A phenylalanine flanked by hydrophobic and acidic neighbours marks one loop of the transcriptional repressor LexA from Eubacteriales. This loop and the nearby surface are the target of a nanobody.

Target sequence: MSSIGNKIVFSRNLRALMEARGKDRKQVCKDLGFKYTTFTDWYNGNKYPRIDKIEMLADYFGVLKSDLIEDKTELPSNAILYNSSHKAPIIGSIPAGYPVLAFEDIEGYADIPYSDEENCFFLRVNGESMKNAGIHTGDLVLIRRQKCADDGQVVAARVNGDEATLKRYKRQGNSVLLLPENPDFEPRIVPVSDFENGDAEIIGIALEVRHTL

Starting nanobody: DVQLVESGGGLVQAGGSLRVSCAASGRTRSIVLMGWFRQAPGKEREFVAAIRWYNDKTYYADSVKGRFTISRDSAKNTVYLQMNSLKPEDTAVYYCAASNLLFVDDPSDEDKYNYWGQGTQVTVSS

Predicted structure:
Amino acid sequence: MSSIGNKIVFSRNLRALMEARGKDRKQVCKDLGFKYTTFTDWYNGNKYPRIDKIEMLADYFGVLKSDLIEDKTELPSNAILYNSSHKAPIIGSIPAGYPVLAFEDIEGYADIPYSDEENCFFLRVNGESMKNAGIHTGDLVLIRRQKCADDGQVVAARVNGDEATLKRYKRQGNSVLLLPENPDFEPRIVPVSDFENGDAEIIGIALEVRHTL
Amino acid sequence: DVQLVESGGGLVQAGGSLRVSCAASGRTRSIVLMGWFRQAPGKEREFVAAIRWYNDKTYYADSVKGRFTISRDSAKNTVYLQMNSLKPEDTAVYYCAASNLLFVDDPSDEDKYNYWGQGTQVTVSS
């Protein structure tokens, strides 16, 4: 039997909007004057609301009625729906200057498996200084914001206000070695005091590399 | 280089609803966070709500939580503030603001927003 005004689609869209906006059923009912049991029937896909209620919900969430009514998926029947609530921006470089992380352009966004997305970004690699670590021009490297690193971690770091680069981190006495993974490039030896006074900084640690085909 | 234009302000009776919007233009690809602040006469400007551009995570001041909803339309580079159950104390000039800073730990910190609109008046009559 076909379902006119598909109540399952409405329920799914309603729940997705509520989750995205941080609203629970009690809050929506209080704000709009709905009976909790009636709203729960819509939420669970047991009933389809009248059009005037759909209009109230659309206005409440700041969306179109079609965002509640229509099935907007275009996936093949054999696809696995990927639904991530966590994303991070893609940037091409961290330019020279202090204090830095104001960006000219964000290239886009990519899904991440981490809940602390406010501390994450992807850096698009431009150059070959890390090629022996498997990091090549055009790759995306996921960076988590962090001021410190452990030996052997790959970091995004800035020295003397230069453009940030990816290097392997190693602490050696009162110095930090910022090591390329390419013999054609020279290491940087940075006094620990430069990190203390702001002449050098670790922006974050590299968590993963993504290569887009 | 980002321009923000508010619209939708006006006069509304207490208990009513109003929707304000903010259209962003220019170098909008740099925007990470957009939000609303308000300033009543004789008072300091205060945070109302914000939305993180890439994951739609929302933040609200306690005084508006449950009554106001922030949302966006990425195709139009527009953010909306739906204001329900309005009270006379909600009367203020509402300013749209945007940030291009990657790391904003406290979305209520107005110093982290580097683009501002001209404001739109919302008046709630008793």
């Amino acid at each position: 039997m076909s379902s006119i005004g598909n109540k399952i689609v409405f329920s799914r869209n309603l729940r997705a909007l509520m989750e995205a906006r941080g609203k629970d059923r009690k809050q929506v009912c209080k704000d709009l004057g709905f009976k909790y049991t009636t709203f729960t029937d819509w939420y669970n896909g047991n009933k389809y609301p009248r059009i005037d209620k759909i209009e109230m919900l659309a206005d409440y969430f700041g969306v179109l009625k079609s965002d509640l009514i229509e099935d907007k998926t275009e996936l093949p029947s054999n696809a696995i729906l990927y639904n991530s609530s966590h994303k991070a921006p893609i940037i091409g470089s961290i330019p020279a200057g202090y204090p830095v992380l104001a960006f000219e352009d964000i290239e886009g966004y990519a899904d991440i498996p981490y809940s602390d997305e406010e501390n994450c970004f992807f850096l698009r690699v431009n150059g070959e200084s890390m090629k022996n670590a498997g990091i090549h021009t055009g790759d995306l490297v996921l960076i988590r914001r962090q001021k410190c690193a452990d030996d052997g971690q790959v970091v995004a770091a800035r020295v003397n206000g230069d453009e940030a680069t990816l290097k392997r981190y190693k602490r050696q006495g009162n110095s930090v070695l910022l090591l390329p993974e390419n013999p054609d490039f020279e290491p940087r030896i940075v006094p620990v005091s430069d990190f203390e006074n702001g002449d050098a900084e670790i922006i974050g640690i590299a968590l993963e590399v993504r290569h887009t085909l | 280089d980002v321009q923000l234009v508010e619209s939708g302000g006006g006069l509304v009776q207490a208990g009513g609803s109003l929707r304000v919007s903010c259209a962003a233009s220019g170098r909008t690809r740099s925007i990470v966070l957009m939000g609303w602040f308000r300033q009543a006469p004789g008072k300091e400007r205060e945070f109302v709500a914000a939305i993180r551009w890439y994951n739609d995570k929302t933040y609200y001041a306690d005084s508006v939580k449950g009554r106001f909803t922030i949302s966006r339309d990425s195709a139009k580079n527009t953010v909306y503030l739906q204001m329900n159950s309005l009270k006379p104390e909600d009367t203020a000039v509402y300013y749209c603001a945007a940030s291009n800073l990657l790391f904003v730990d406290d979305p209520s910190d107005e110093d982290k927003y580097n683009y501002w609109g001209q404001g739109t008046q919302v008046t709630v009559s008793s």

All structures and binding effects here are computed, not measured. Numbering is sequential along each chain, not by an antibody scheme. Each step makes swaps in the nanobody and is compared with the reference, the best design so far.

## Step 1: Positions 29 and 52

The swaps are proline in place of Arg29 (CDR1) and leucine in place of Arg52 (CDR2). The arginines form salt bridges with target Asp105 and Glu118 respectively, and Arg29 shares a backbone hydrogen bond with target Ile106.

The predicted affinity falls far below that of the reference. The variant cannot be placed reliably on LexA, perhaps because both salt bridges are removed.

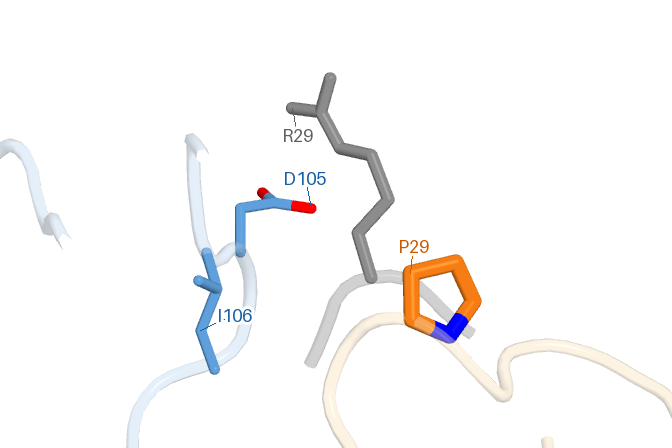
Proline in place of Arg29 near target Asp105 and Ile106, with the old side chain gray, the new one orange and target residues blue. Dashes in these pictures mark polar contacts in a single prediction; the text follows the consensus of the predictions, so the two can differ.

## Step 2: Positions 102 and 112

CDR3 takes valine in place of Leu102 and glutamate in place of Lys112. Leu102 touches target Leu101, Phe103 and Phe121 and bonds to the backbone of the first. Lys112 has no lasting contact.

The variant shows better predicted binding, and both swaps are kept. Val102 retains those contacts and adds target Ala102, while binder Asn100 gains a hydrogen bond to the backbone of target Phe103. The shorter side chain may let the loops settle together, though the charge reversal could also contribute.

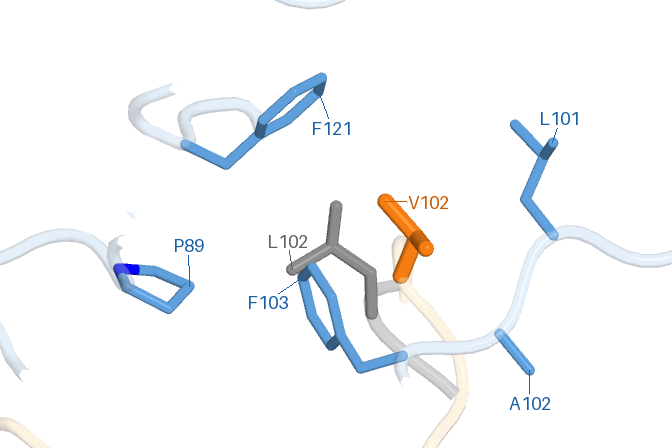
Valine in place of Leu102, beside target Leu101, Ala102, Phe103 and Phe121.

## Step 3: Positions 29 and 103

Next come lysine in place of Arg29, which pairs with target Asp105, and tyrosine in place of binder Phe103, which rests against target Leu101, Asn119, Phe121, Arg145 and Ile203.

Once these swaps are made, the modelled interaction is severely undermined, leaving no dependable complex. Both look conservative, but the hydroxyl may be costly to bury, or lysine may miss arginine's bonding geometry.

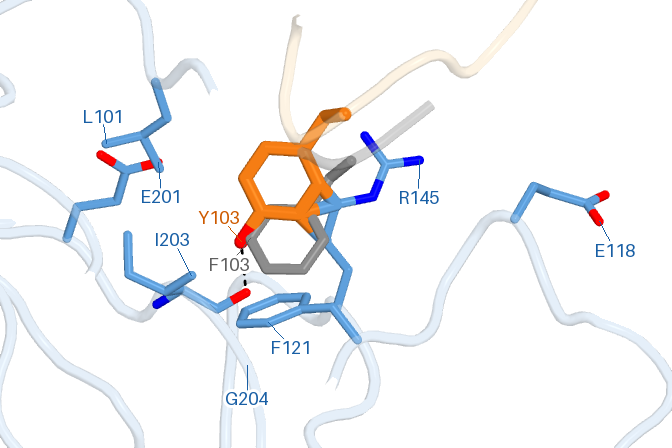
Tyrosine in place of binder Phe103, near target Leu101, Phe121, Arg145 and Ile203.

## Step 4: Positions 103 and 105

The binder receives histidine in place of Phe103 and leucine in place of Asp105. Both old residues meet target Arg145, one by packing and the other through a salt bridge.

Computed binding trails the reference by a wide margin, and the pose is uncertain. A more polar ring and a lost negative charge plausibly loosen the hold around that arginine.

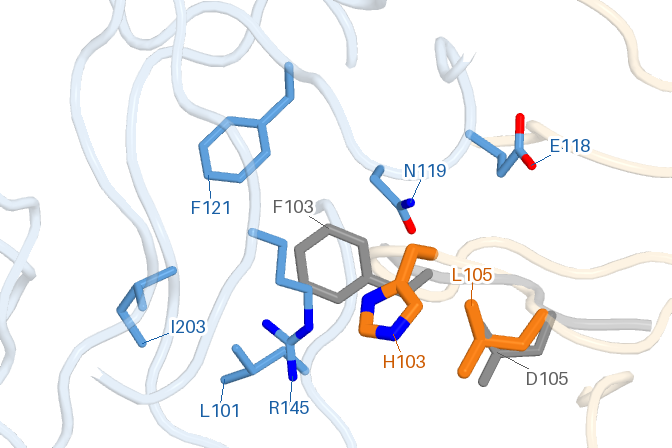
Histidine and leucine in place of binder Phe103 and Asp105, near target Phe121 and Arg145.

## Step 5: Positions 31 and 100

This step puts methionine in place of Ile31, which grazes target Ile106 and Tyr109, and tyrosine in place of Asn100, which hydrogen-bonds to the backbone of target Phe103.

The variant's predicted affinity appears much lower, and no trustworthy pose emerges. A bulky ring may crowd the place where the backbones meet, although methionine could share responsibility.

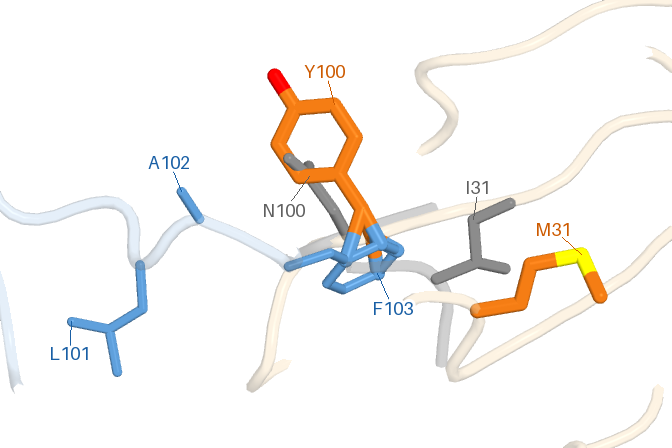
Tyrosine in place of Asn100 and methionine in place of Ile31, with target Leu101, Ala102 and Phe103.

## Step 6: Positions 102 and 105

The swaps are proline in place of Val102, whose backbone bonds to target Leu101, and valine in place of binder Asp105, the partner of target Arg145.

In the model, the variant greatly underperforms the reference and finds no settled position. Proline lacks a backbone amide hydrogen and valine lacks charge, so both polar links may fail.

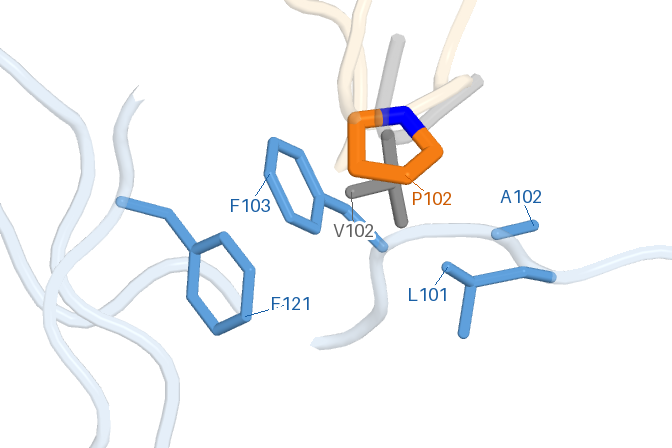
Proline in place of Val102, beside target Leu101, Ala102, Phe103 and Phe121.

## Step 7: Positions 102 and 103

The binder takes isoleucine in place of Val102 and alanine in place of Phe103. Both old side chains lie against target Leu101 and Phe121.

The expected affinity is far below that of the reference, with no reliable complex to inspect. Isoleucine adds only one carbon, so the gap left by the aromatic ring is the likelier cause.

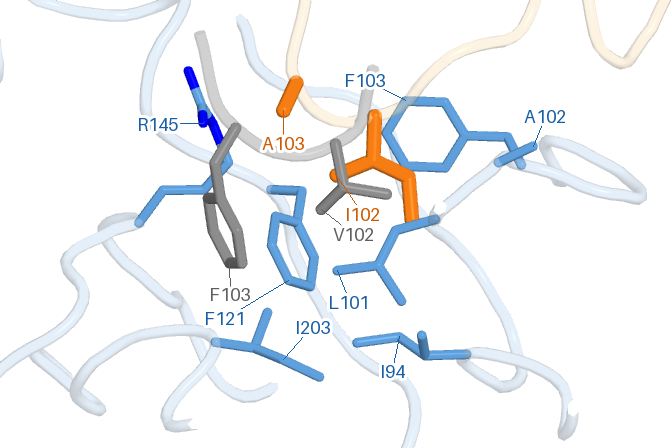
Isoleucine and alanine in place of binder Val102 and Phe103, near target Leu101, Phe121 and Arg145.

## Step 8: Positions 100 and 102

Arginine goes in place of Asn100 and leucine in place of Val102. The old residues bond to the target backbone at Phe103 and Leu101 respectively.

The variant shows poorer predicted binding. The nanobody shifts: Arg100 still hydrogen-bonds to target Phe103 but loses the backbone-to-backbone link, and Leu102 lacks the contact with target Ala102. The longer side chains may disturb the alignment of the loops.

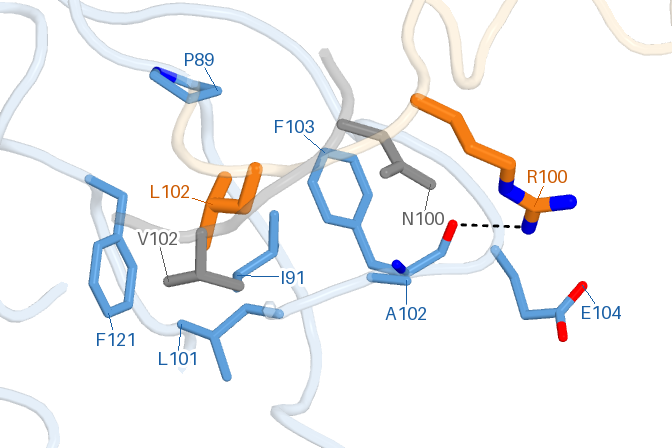
Arginine in place of Asn100 and leucine in place of Val102, along target Leu101 to Glu104.

## Step 9: Positions 101 and 103

The binder receives arginine in place of Leu101, which touches target Val100, and tryptophan in place of Phe103, which touches target Leu101, Asn119, Phe121, Arg145 and Ile203.

With these swaps, the predicted interaction is strengthened, and both are carried forward. Arg101 still lies against target Val100, and Trp103 keeps the ring's partners except target Leu101. The broader ring may cover this patch better, but the contacts alone do not explain the gain.

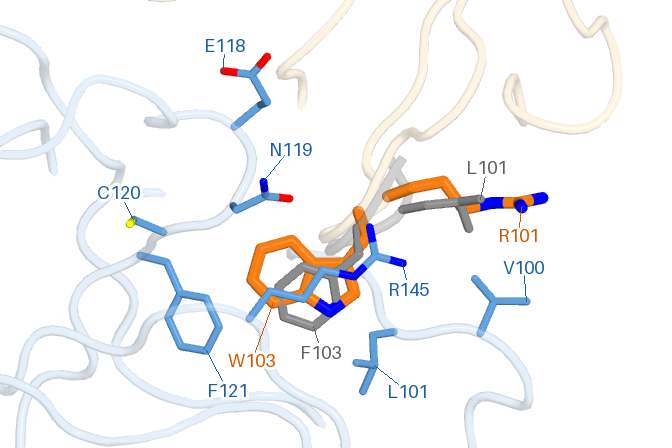
Arginine and tryptophan in place of binder Leu101 and Phe103, near target Val100, Asn119, Phe121 and Arg145.

## Step 10: Positions 54 and 102

The swaps are glutamine in place of Tyr54, which touches target Tyr109 and Glu117, and methionine in place of Val102, which touches target Leu101, Ala102, Phe103 and Phe121.

Computed binding far surpasses that of the reference, which this variant replaces. Gln54 hydrogen-bonds to the backbones of target Lys87 and Glu117, while binder Arg52 and Asn55 gain bonds to target Glu118. Met102 gives up target Ala102 but reaches Ile94. A richer polar network and a flexible, unbranched hydrophobic chain may both help.

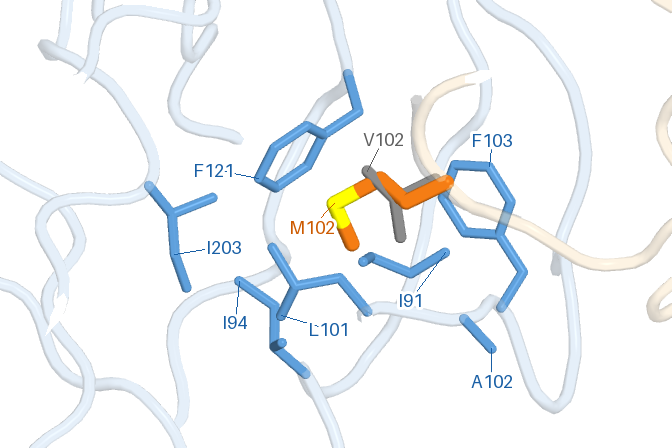
Methionine in place of Val102, among target Ile94, Leu101, Phe103 and Phe121.

## Step 11: Positions 31 and 59

Next are leucine in place of Ile31 and threonine in place of Tyr59. The old residues only brush target Ile106 and Glu118 respectively.

Predicted affinity seems about the same, and the reference stands. Leu31 remains in faint contact and Thr59 has no steady partner, suggesting that both positions are peripheral.

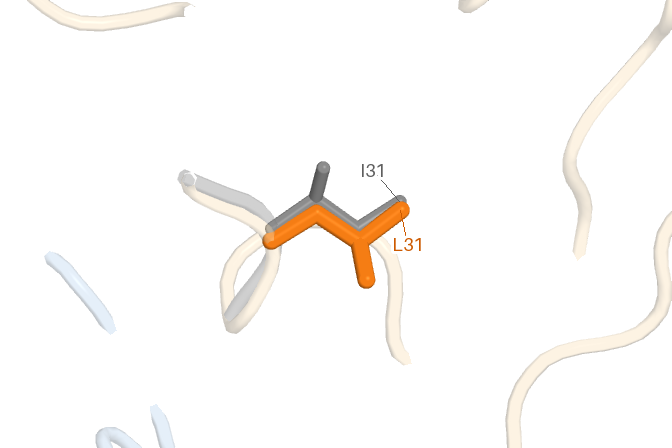
Leucine in place of Ile31, with no target residue close enough to draw.

## Step 12: Positions 27 and 102

This step puts tyrosine in place of Arg27, which skims target Glu104, and leucine in place of Met102, which sits among target Ile94, Leu101, Phe103 and Phe121.

The variant's modelled binding falls far short of the reference. Tyr27 makes no lasting contact, Leu102 misses target Ile94, and binder Arg29 loses a hydrogen bond to target Ile106. Leucine's shorter reach may matter, as may removing a positive charge beside an acidic loop.

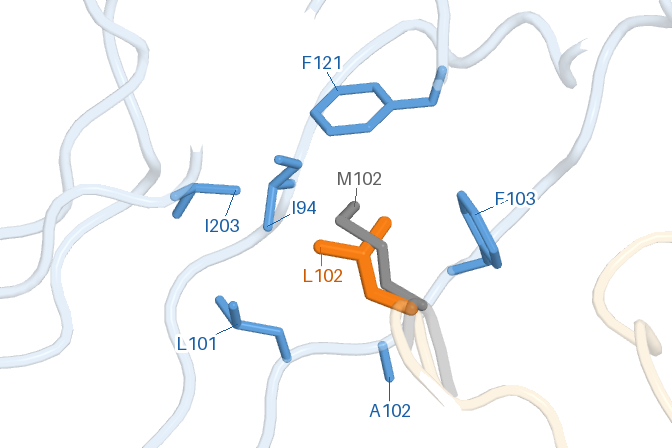
Leucine in place of Met102 near target Ile94, Leu101 and Phe121, with the old binder laid onto the new pose.

## Step 13: Positions 32 and 52

Leucine goes in place of both Val32, which leans on target Phe103, and Arg52, which pairs with target Glu118.

Once both are swapped, the predicted interaction is greatly weakened and the placement is unclear. As in step 1, losing the salt bridge is a plausible cause, and Leu32 may also crowd the target's ring.

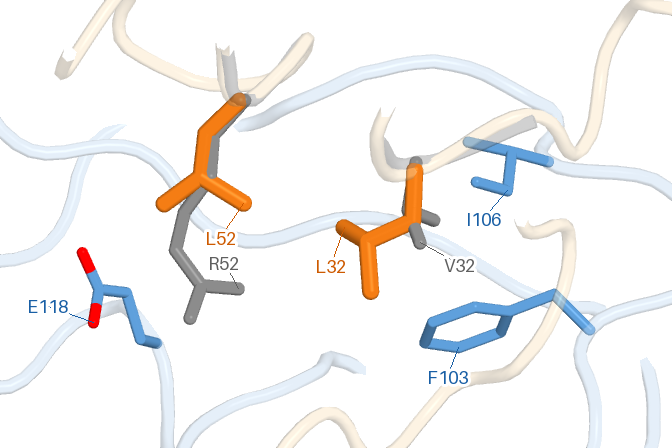
Leucines in place of Val32 and Arg52 near target Phe103, Ile106 and Glu118, with the variant laid onto the earlier pose.

## Step 14: Positions 52 and 105

The binder takes tyrosine in place of Arg52 and glutamate in place of Asp105. The old residues form salt bridges with target Glu118 and Arg145 respectively.

Expected binding lags far behind the reference, without a credible pose. Tyrosine cannot supply arginine's charge, and glutamate, though still acidic, may be too long.

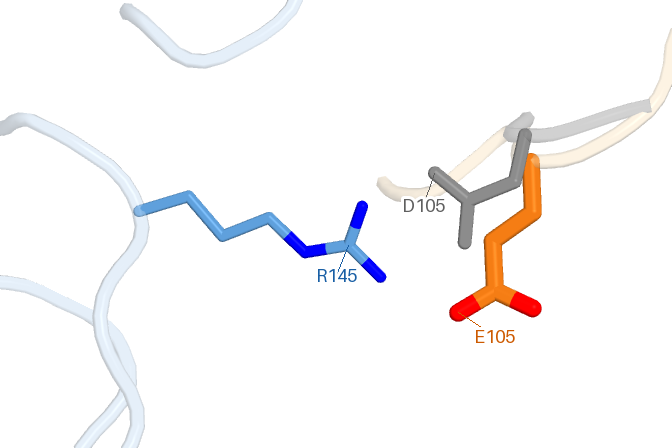
Glutamate in place of binder Asp105 near target Arg145, with the variant laid onto the earlier pose.

## Step 15: Positions 100 and 103

The swaps are phenylalanine in place of Asn100, whose backbone bonds to target Phe103, and isoleucine in place of Trp103, which covers target Asn119, Phe121 and Arg145.

Computed affinity appears much lower, and the complex is poorly defined. This echoes steps 5 and 7: either added bulk at 100 or a missing ring at 103 could be responsible.

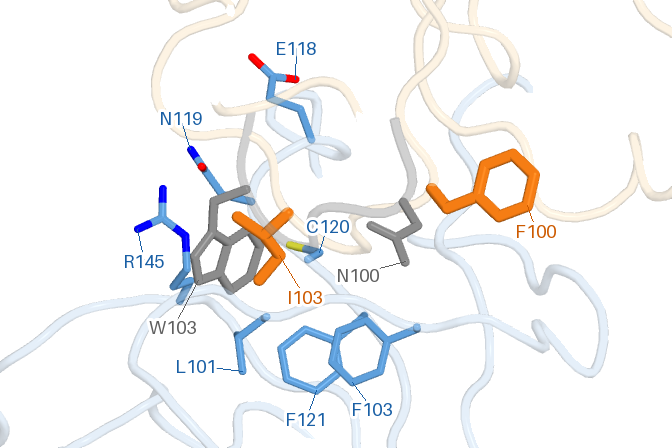
Phenylalanine in place of Asn100 and isoleucine in place of Trp103, near target Phe103, Phe121 and Arg145.

## Step 16: Positions 30 and 102

Proline goes in place of Ser30, which touches target Glu104, and tyrosine in place of Met102, which reaches the hydrophobic cluster around target Phe121.

The variant heavily underperforms the reference in predicted binding and cannot be positioned with confidence. Proline may distort CDR1, or the rigid ring may not fit where methionine does.

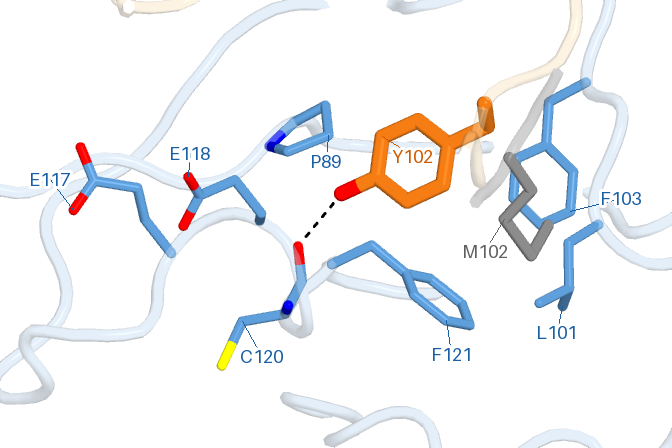
Tyrosine in place of Met102, near target Leu101, Phe103 and Phe121.

The best design overall comes from step 10 and is predicted to bind far better than the start. It carries Gln54, Arg101, Met102, Trp103 and Glu112.

Final nanobody: DVQLVESGGGLVQAGGSLRVSCAASGRTRSIVLMGWFRQAPGKEREFVAAIRWQNDKTYYADSVKGRFTISRDSAKNTVYLQMNSLKPEDTAVYYCAASNRMWVDDPSDEDEYNYWGQGTQVTVSS

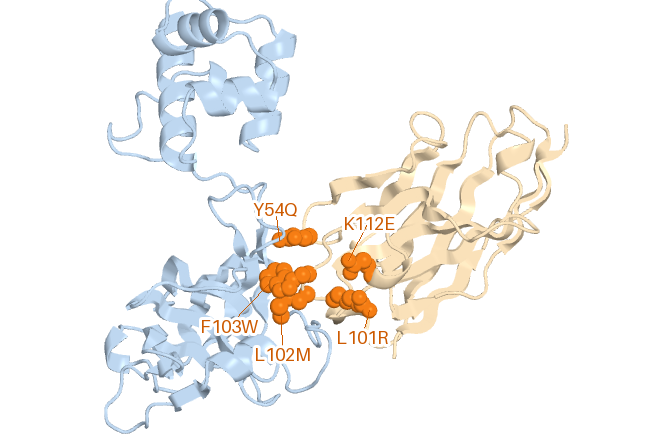
The final complex, with LexA pale blue, the nanobody pale orange and side chains that differ from the start as orange spheres.

Because the swaps come in pairs, single-residue preferences are inferences. In CDR3, the predictions favor backbone pairing with the target loop through binder positions 100 and 102, with compact asparagine at 100 and flexible, hydrophobic methionine at 102. They also favor tryptophan or phenylalanine at 103 and aspartate at 105, both against target Arg145. Elsewhere they favor arginines at 29 and 52, facing target Asp105 and Glu118, and hydrogen-bonding amides at 54 and 55.

The predictions argue against removing these salt bridges, enlarging position 100, or putting a smaller or more polar side chain than phenylalanine at 103, apart from tryptophan. Leucine or tyrosine at 102 and prolines in the contacting loops also accompany weaker predicted binding.